# Side-chain changes in an antibody Fv designed against ZapA

The target was cell division protein ZapA from Rikenellaceae.

Target sequence: MAEEKVKINITIAGRNYPMTIDAAKEELYRVAAKRLNEKISEYTRIPKFDAQDRVAMAAFRYSMIALATEQQTSLGDQDIQELEKIEQRIRRYVKE

Starting Fv, numbered sequentially along each chain: VH: EVQLQQSGPELVQPGASVKISCKTSGYYIYVLPMHWVKQSHGKSLEWIGGIDPLFDIISYKQSFKDKATLTVDKSSSTAYMELNSLTSEDSAVYYCATDNLRYWGQGTLVTVSA VL: DILLTQSPAILSVSPGERVSFSCRASQSIDKHLHWFQQRINGSPRLLIEYATNLASGIPSRFSGSGSGTDFTLTINSVESEDIADYYCQQLYKYPLTFGSGTKLEIK

In silico complex, binder last:
């Protein structure tokens, strides 16, 4: 059975972006656009920001969130490596 | 997971100042704005202001503009609110909250004794 | 400032009943409205974000509806743990504002 494609129209900051996607992922695309538009709209509370500023600030905030998430994942891997090094040192001391 | 831990209860005299801390974990403190909310006993919630350290934006409700001062110390991952010139009307529970008020601290009781 | 009017001030219902909380905004706020639960001695807890979206970890018996000026929070089958104060809050513009709350009582 072949994956079905669907043409959808995603609206971001009042502009339409047509795209062809896997039909099974349509909800994911629509939720992502909804959340982005909600984040952009948060900056309407800041009068000095124009429309371009609001998009740029939302994009930068999502970029920072993504980096923070990646840092947590990388730190977890580094923590495992550090625990293995500590275990090796303890094993050496026990054998003395 | 995002966690906010506030400093303990304060008993202070009229005219004094108090500085409430809100220590964050589970995210980088610059990533999300921090909001502060007042709740007097038996009353509704009242927004005091918010600080967005990513863009250096601080916003106050007008009635708190001369009462509260919001700061963030990124080296300690801690947000602060200082309340000055305390009166009995400032006795309340004060909350910190982040991510459009999705995550809340446990609250800090401030009691201004007569 | 955007005024949020909650009604009624107190709701008294039996376990298992369906209950609805009303919030009216003094101007259109689109869907920029959150609903919070606050149990005695507790911090506010987000239930519904952006009028209709169930927050993470919130039971499906809670739902939200509305747009513009009239908003509703619904519990389709009230449980004893739902005894709390319920607040609406707008995030359309500064200053952020809360409704006065509705207290839910059992019996």
């Amino acid at each position: 059975m072949a994956e079905e494609k669907v043409k959808i129209n995603i609206t971001i900051a009042g502009r339409n972006y047509p795209m062809t996607i896997d039909a099974a992922k349509e909800e994911l695309y629509r939720v992502a656009a909804k959340r982005l538009n909600e984040k952009i709209s948060e900056y309407t509370r800041i009068p000095k920001f124009d429309a371009q500023d609001r998009v740029a600030m939302a994009a930068f905030r999502y970029s920072m969130i993504a980096l923070a998430t990646e840092q947590q994942t990388s730190l977890g891997d580094q923590d495992i490596q550090e625990l293995e090094k500590i275990e090796q040192r303890i094993r050496r001391y026990v054998k003395e | 997971e995002v966690q906010l831990q506030q400093s303990g209860p304060e008993l202070v005299q009229p005219g004094a100042s108090v500085k409430i801390s809100c220590k964050t974990s589970g995210y980088y403190i610059y990533v999300l704005p921090m909001h502060w909310v007042k709740q007097s006993h038996g009353k509704s919630l009242e927004w005091i202001g918010g600080i967005d350290p990513l863009f250096d934006i601080i916003s106050y409700k007008q009635s708190f503009k001369d009462k509260a001062t919001l700061t963030v110390d990124k080296s300690s991952s801690t947000a602060y609110m200082e309340l000055n010139s305390l009166t009995s009307e400032d006795s309340a529970v004060y909350y910190c909250a982040t991510d459009n008020l999705r995550y809340w601290g446990q609250g800090t009781l401030v009691t201004v004794s007569a | 400032d955007i005024l949020l009017t909650q009604s009624p001030a107190i709701l008294s219902v039996s376990p298992g009943e369906r209950v609805s909380f009303s919030c009216r905004a003094s101007q259109s706020i689109d869907k920029h409205l959150h609903w919070f639960q606050q149990r005695i001695n507790g911090s506010p807890r987000l239930l519904i974000e952006y009028a209709t979206n169930l927050a993470s970890g919130i039971p499906s018996r809670f739902s939200g509806s509305g747009s513009g000026t009239d908003f509703t929070l619904t519990i389709n089958s009230v449980e004893s743990e739902d005894i709390a104060d319920y607040y609406c809050q707008q995030l359309y513009k500064y200053p952020l504002t809360f409704g006065s709350g509705t207290k839910l009582e059992i019996k």

All structures and binding outcomes described here were computed, and none was measured.

## Heavy-chain leucine 54 to tyrosine

In the starting design, the first template, this CDR-H2 leucine lay against the target's Phe60, Arg61 and Met64. The change was expected to hurt binding. No reliable pose emerged, possibly because a long, rigid ring did not fit the leucine's space.

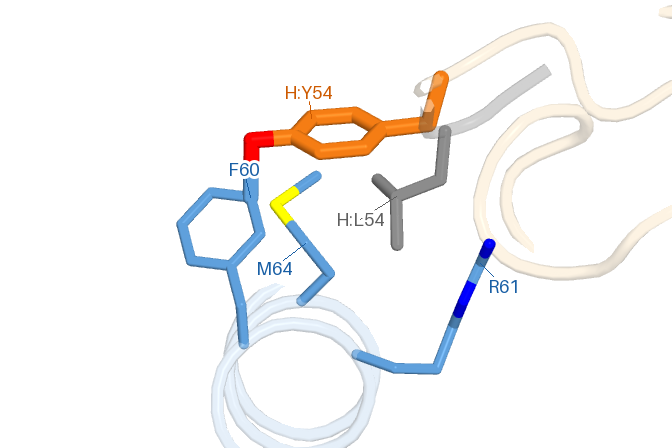
Heavy-chain leucine 54 to tyrosine beside target Phe60, Arg61 and Met64, with the old side chain gray, the new orange and the target blue. Each close-up shows one of several predicted models, with close polar atoms joined by dashes; some don't hold up in repeat predictions, and the text doesn't count them.

## Heavy-chain aspartate 99 to glycine and light-chain leucine 96 to isoleucine

These CDR3 residues only grazed the target, at Lys39 and Arg45 respectively. Together the changes were expected to hurt. The candidate could not be placed with confidence, which such marginal contacts did not explain, although glycine may have loosened CDR-H3.

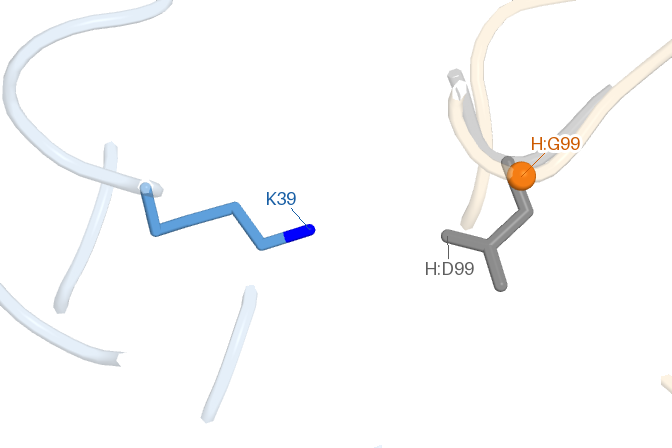
Heavy-chain aspartate 99 to glycine near target Lys39, overlaid on the template's pose.

## Heavy-chain valine 31 to alanine and phenylalanine 55 to tyrosine, and light-chain tyrosine 92 to leucine

Val31 in CDR-H1 touched target Ile65 and hydrogen-bonded through its backbone to Arg61. Phe55 rested on target Tyr43, Met57 and Phe60, while light-chain Tyr92 brushed Thr44 and Arg45. This combination was expected to help and became the template.

The old contacts survived, and Tyr55 added a hydrogen bond to the target's Met57 backbone. Heavy-chain Tyr30 gained a backbone hydrogen bond to target Arg61, and heavy-chain Arg102 a salt bridge with Glu38. Adding polar bonds without sacrificing packing probably contributed, though no change was isolated here.

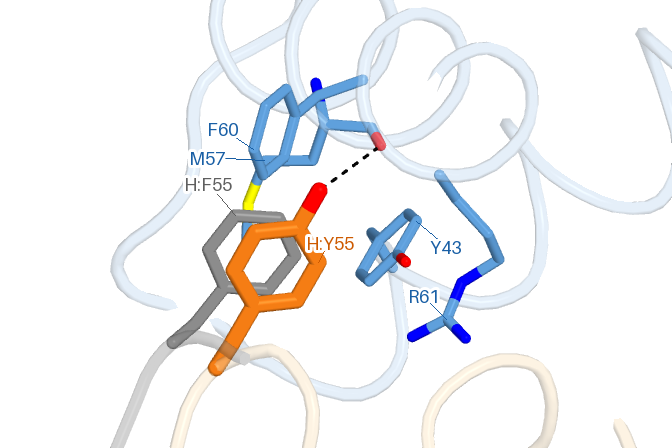
Heavy-chain phenylalanine 55 to tyrosine among target Tyr43, Met57, Phe60 and Arg61.

## Heavy-chain isoleucine 57 to aspartate

Ile57 in CDR-H2 leaned on Phe49 in a target loop. Aspartate was expected to hurt severely. The pose became uncertain, plausibly because a carboxylate is costly to bury against an aromatic ring.

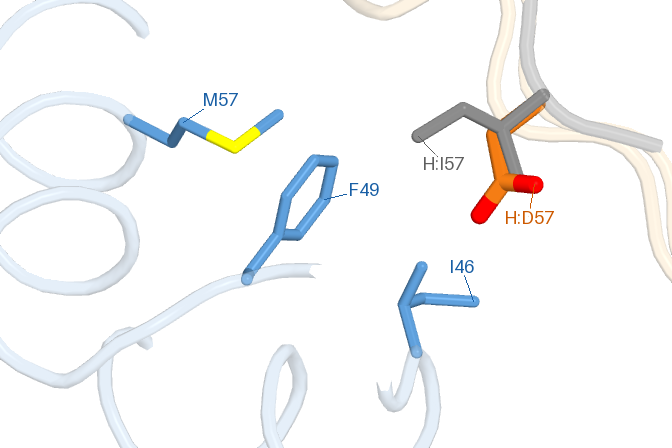
Heavy-chain isoleucine 57 to aspartate near target Ile46, Phe49 and Met57, overlaid on the template's pose.

## Heavy-chain proline 33 to arginine and tyrosine 55 to phenylalanine, and light-chain tyrosine 50 to arginine

Pro33 skimmed target Arg61, Tyr55 held its aromatic patch and the Met57 backbone, and light-chain Tyr50 lay against target Glu38. The set was expected to hurt.

Arg33 formed a salt bridge with target Glu42, and Arg50 with Glu38. However, Phe55 lacked the hydrogen bond, and light-chain Tyr94 left target Ile46. The new charge pairs may not have repaid these losses and the cost of shedding water.

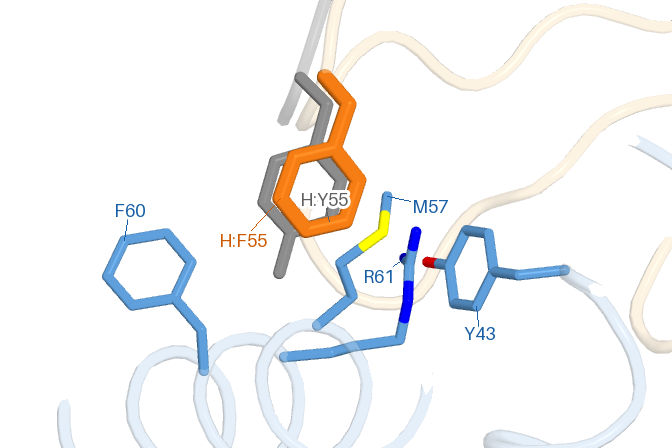
Heavy-chain tyrosine 55 to phenylalanine beside target Tyr43, Met57, Phe60 and Arg61.

## Heavy-chain leucine 32 to tyrosine and arginine 102 to tyrosine, and light-chain tyrosine 50 to serine

Leu32 scarcely reached target Lys39 and Arg61, while Arg102 and light-chain Tyr50 both engaged target Glu38. These changes, too, were expected to hurt.

Tyr32 reached target Ile65 and Ser50 hydrogen-bonded to Glu38, but Tyr102 found no stable partner, and light-chain Tyr94 lost target Ile46. Giving up both the salt bridge and the ring at Glu38 may have outweighed the gains.

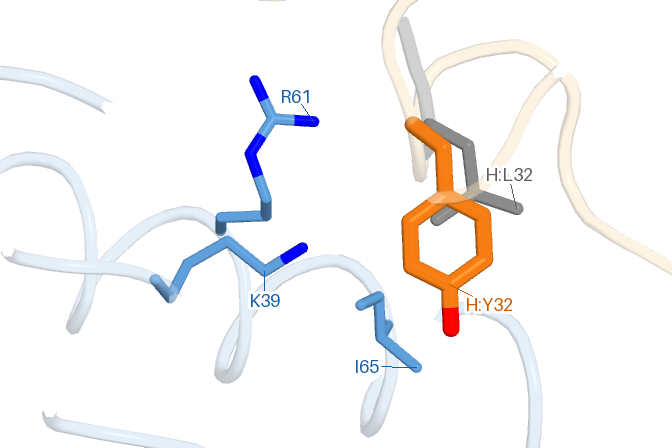
Heavy-chain leucine 32 to tyrosine near target Lys39, Arg61 and Ile65, with the template laid onto the new pose.

## Heavy-chain tyrosine 30 to lysine, tyrosine 55 to lysine and isoleucine 57 to leucine

Tyr30 bonded through its backbone to target Arg61, while Tyr55 and Ile57 covered target Tyr43, Phe49, Met57 and Phe60. The candidate was expected to hurt binding badly. It had no dependable pose, perhaps because the lysines brought positive charge to a largely nonpolar surface beside Arg61.

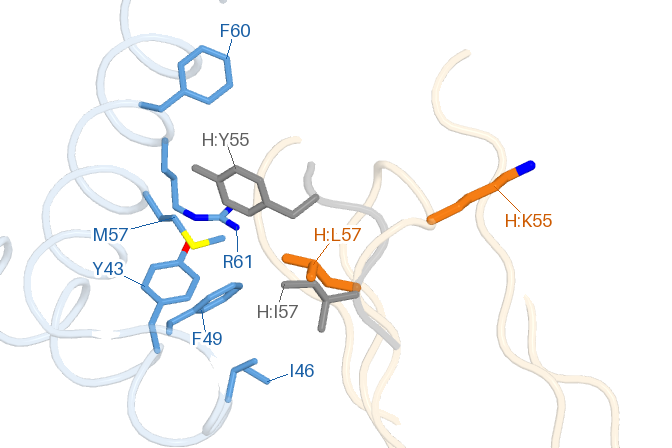
Heavy-chain tyrosine 55 to lysine and isoleucine 57 to leucine near target Tyr43, Phe49, Met57 and Phe60, overlaid on the template's pose.

## Heavy-chain aspartate 52 to asparagine and isoleucine 57 to valine

Asp52 formed a salt bridge with target Arg61, and Ile57 met Phe49. Though chemically conservative, the pair was expected to hurt greatly. No trustworthy pose remained; the lost charge, the shorter side chain or both could have been responsible.

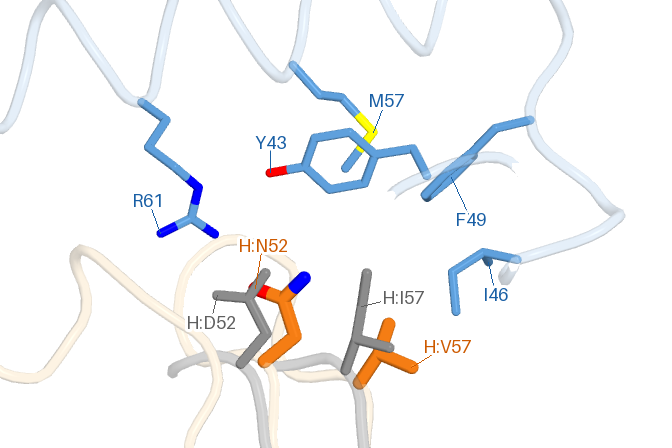
Heavy-chain aspartate 52 to asparagine and isoleucine 57 to valine near target Arg61 and Phe49, overlaid on the template's pose.

## Light-chain asparagine 53 to proline

This CDR-L2 asparagine hydrogen-bonded to target Lys34. Proline was expected to make little difference, and the template was kept. It made no lasting contact, suggesting that the original bond had contributed little.

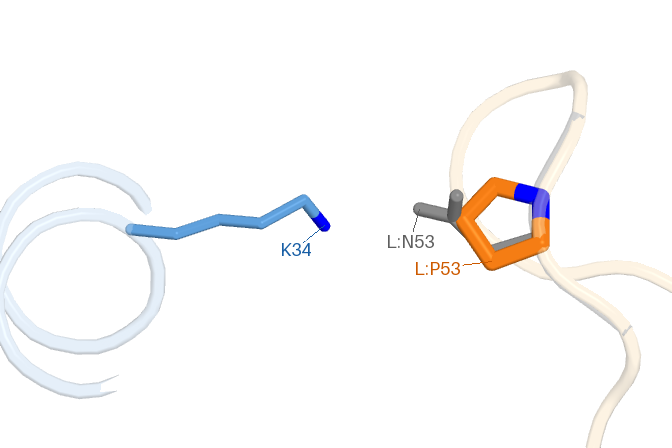
Light-chain asparagine 53 to proline near target Lys34, with the template laid onto the new pose.

## Light-chain tyrosine 94 to aspartate

Tyr94 in CDR-L3 rested against target Arg45 and Ile46. The change was expected to hurt. Asp94 paired with Arg45 and the light chain gained other contacts, but heavy-chain Tyr30, Ala31 and Ile57 lost theirs with target Arg61, Ile65 and Phe49. The Fv seemed to have shifted at the heavy chain's expense.

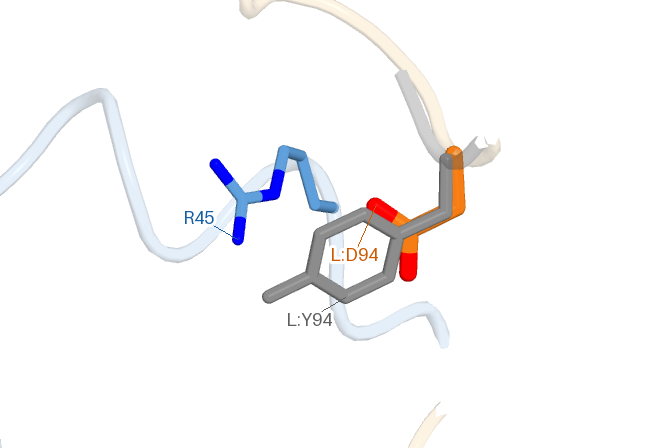
Light-chain tyrosine 94 to aspartate beside target Arg45, with the template laid onto the new pose.

## Heavy-chain tyrosine 30 to phenylalanine

Tyr30 engaged target Arg61 through its backbone. Removing the hydroxyl was expected to help, and this candidate became the template.

Phe30 kept that bond and settled against target Met64, Ile65 and Ala68. Heavy-chain Tyr28 also reached Ile65 and hydrogen-bonded to the target backbone at Ala68 and Thr69. A wholly nonpolar ring probably suited this hydrophobic stretch of helix better.

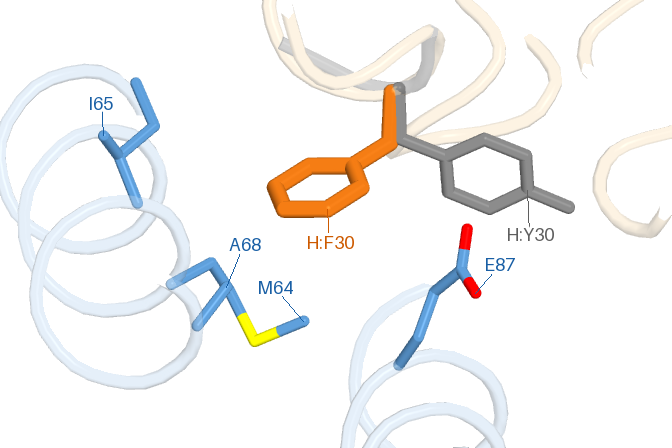
Heavy-chain tyrosine 30 to phenylalanine with target Met64, Ile65, Ala68 and Glu87, the earlier template laid onto the new pose.

## Heavy-chain leucine 32 to asparagine and proline 33 to phenylalanine

Both CDR-H1 residues made only glancing contact, Leu32 with target Lys39 and Arg61, and Pro33 with Glu42. The pair was expected to help and was carried forward as the template.

Asn32 hydrogen-bonded to Lys39, Phe33 nestled against target Glu42, Tyr43 and Ile46, and heavy-chain Asp52 gained a hydrogen bond to Tyr43. Putting underused positions to work apparently outweighed the loss of CDR-H2 contacts with target Ile90 and Arg91.

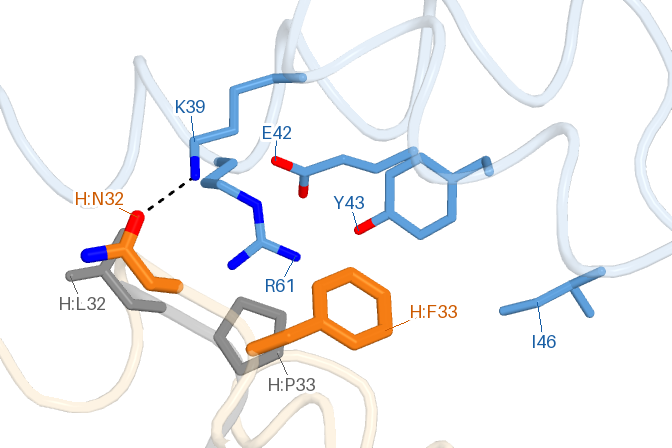
Heavy-chain leucine 32 to asparagine and proline 33 to phenylalanine among target Lys39, Glu42, Tyr43, Ile46 and Arg61.

## Light-chain leucine 92 to phenylalanine and tyrosine 94 to phenylalanine

Leu92 brushed target Thr44 and Arg45, and Tyr94 lay against Arg45. These changes were expected to hurt substantially.

Phe92 only grazed Arg45, and Phe94 touched both Arg45 and Ile46. Heavy-chain Phe33 lost target Ile46, and Phe30 lost Met64. The light chain may have displaced better contacts, though that hardly explained so large an effect.

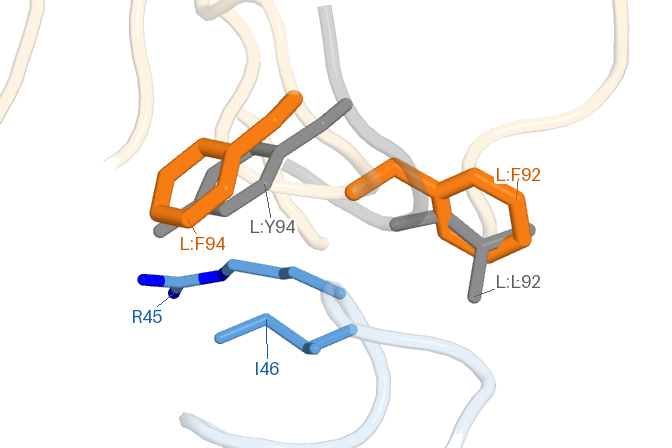
Light-chain leucine 92 to phenylalanine and tyrosine 94 to phenylalanine beside target Arg45 and Ile46.

## Heavy-chain asparagine 32 to leucine and aspartate 99 to arginine

Both residues held target Lys39, Asn32 by a hydrogen bond and Asp99 by a salt bridge, despite lying near target Glu38. Replacing them was expected to hurt considerably. No convincing pose was found, probably because Lys39 lost its partners and faced a like charge.

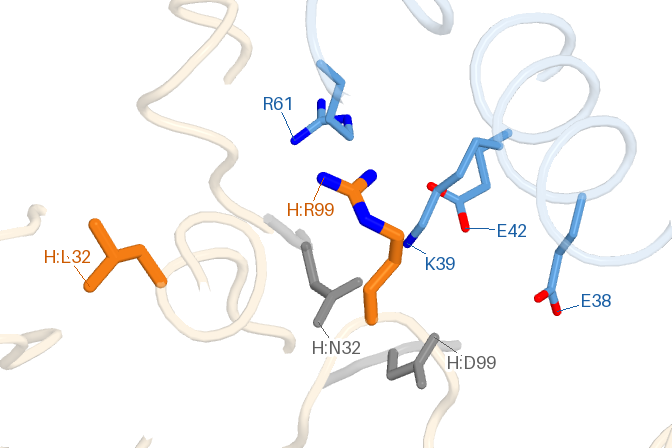
Heavy-chain asparagine 32 to leucine and aspartate 99 to arginine near target Glu38, Lys39, Glu42 and Arg61, overlaid on the template's pose.

## Light-chain tyrosine 50 to leucine

In this template, Tyr50 both rested on and hydrogen-bonded to target Glu38. Leucine was expected to hurt. It kept only the packing, while heavy-chain Asn100 lost its bond to Glu38 and Phe30 left target Met64. As arginine and serine had also appeared in poorer candidates, the site seemed to favor a ring bearing a hydroxyl.

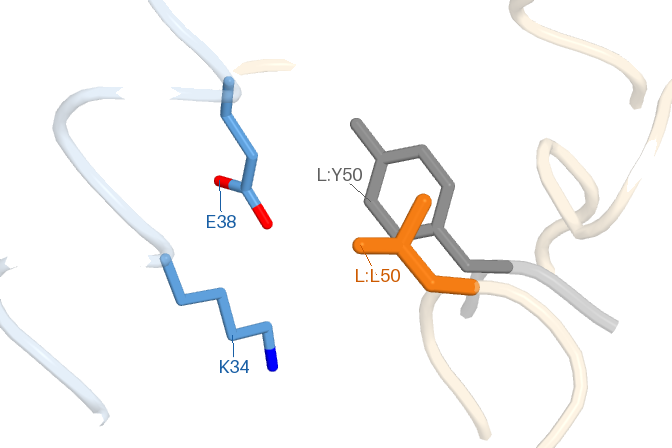
Light-chain tyrosine 50 to leucine near target Lys34 and Glu38.

## Heavy-chain phenylalanine 33 to lysine

Phe33 sat against target Glu42, Tyr43 and Ile46. The change was expected to hurt. Lysine lost that packing and lay near the like-charged target Arg45, while heavy-chain Ala31 lost its bond to Arg61. Together with the earlier arginine candidate, this suggested that packing mattered more here than a charge complementary to Glu42.

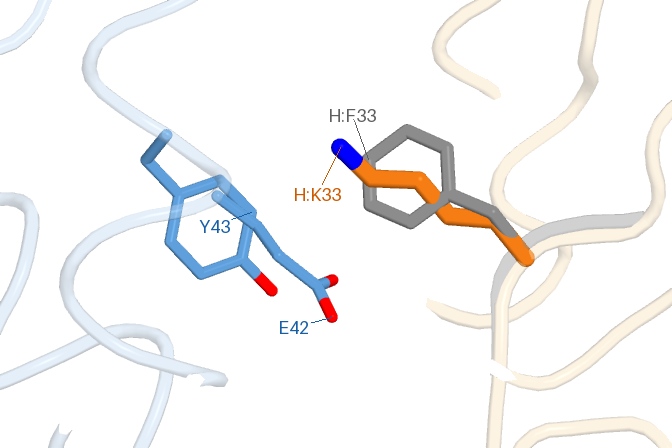
Heavy-chain phenylalanine 33 to lysine near target Glu42 and Tyr43, with the template laid onto the new pose.

## Heavy-chain alanine 31 to valine

Ala31 touched target Ile65 and bonded through its backbone to Arg61. Restoring valine was expected to hurt. Both contacts persisted, but heavy-chain Tyr28 lost target Ile65 and Asp99 its salt bridge with Lys39. The branched side chain may have nudged its neighbors out of place.

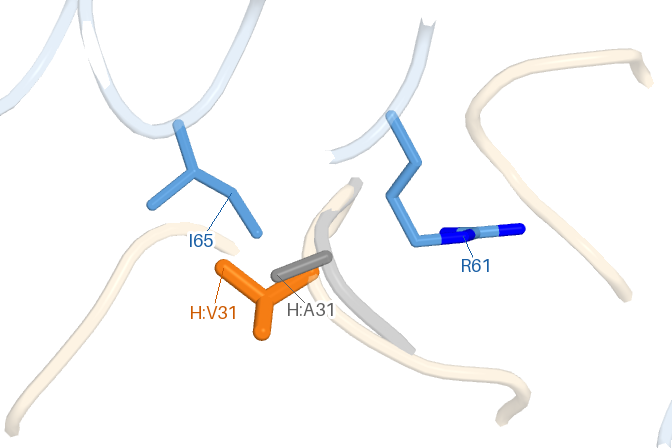
Heavy-chain alanine 31 to valine beside target Arg61 and Ile65, with the template laid onto the new pose.

## The final design and the target's preferences

The best design was the last template, which carried heavy-chain Phe30, Ala31, Asn32, Phe33 and Tyr55 and light-chain Leu92. It had a confidently modelled interface and was predicted to bind far better than the start.

Final sequence: VH: EVQLQQSGPELVQPGASVKISCKTSGYYIFANFMHWVKQSHGKSLEWIGGIDPLYDIISYKQSFKDKATLTVDKSSSTAYMELNSLTSEDSAVYYCATDNLRYWGQGTLVTVSA VL: DILLTQSPAILSVSPGERVSFSCRASQSIDKHLHWFQQRINGSPRLLIEYATNLASGIPSRFSGSGSGTDFTLTINSVESEDIADYYCQQLLKYPLTFGSGTKLEIK

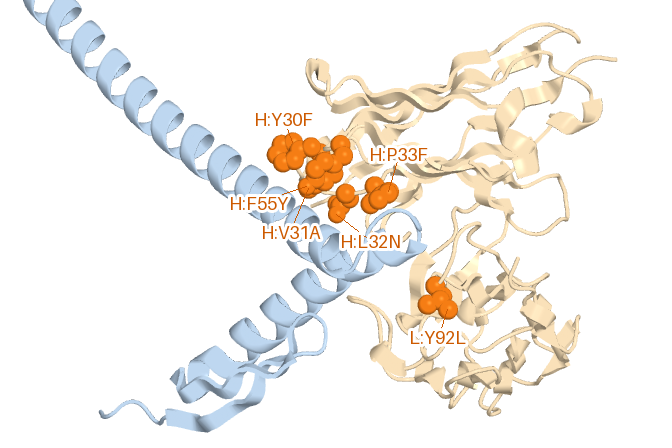
The final complex, with the target pale blue, the binder pale orange and side chains differing from the start as orange spheres.

The predictions favored heavy-chain rings on the target's helices: Tyr28 and Phe30 along Met64 to Thr69, Phe33 against Tyr43 and Ile46, and Tyr55 over Met57 and Phe60. Among them, the heavy chain did best with a small residue at 31, leucine at 54 and isoleucine at 57.

The target's charges were best met by heavy-chain Asp52 at Arg61, Asn32 and Asp99 at Lys39, Asn100 at Glu42 and Arg102 at Glu38, with light-chain Tyr50 on Glu38 and Tyr94 on Arg45. Several of these preferences rested only on combined changes. The predictions disfavored charges at heavy-chain 33, 55 and 57, added bulk at 31 and 54, and trading an aromatic contact for a salt bridge.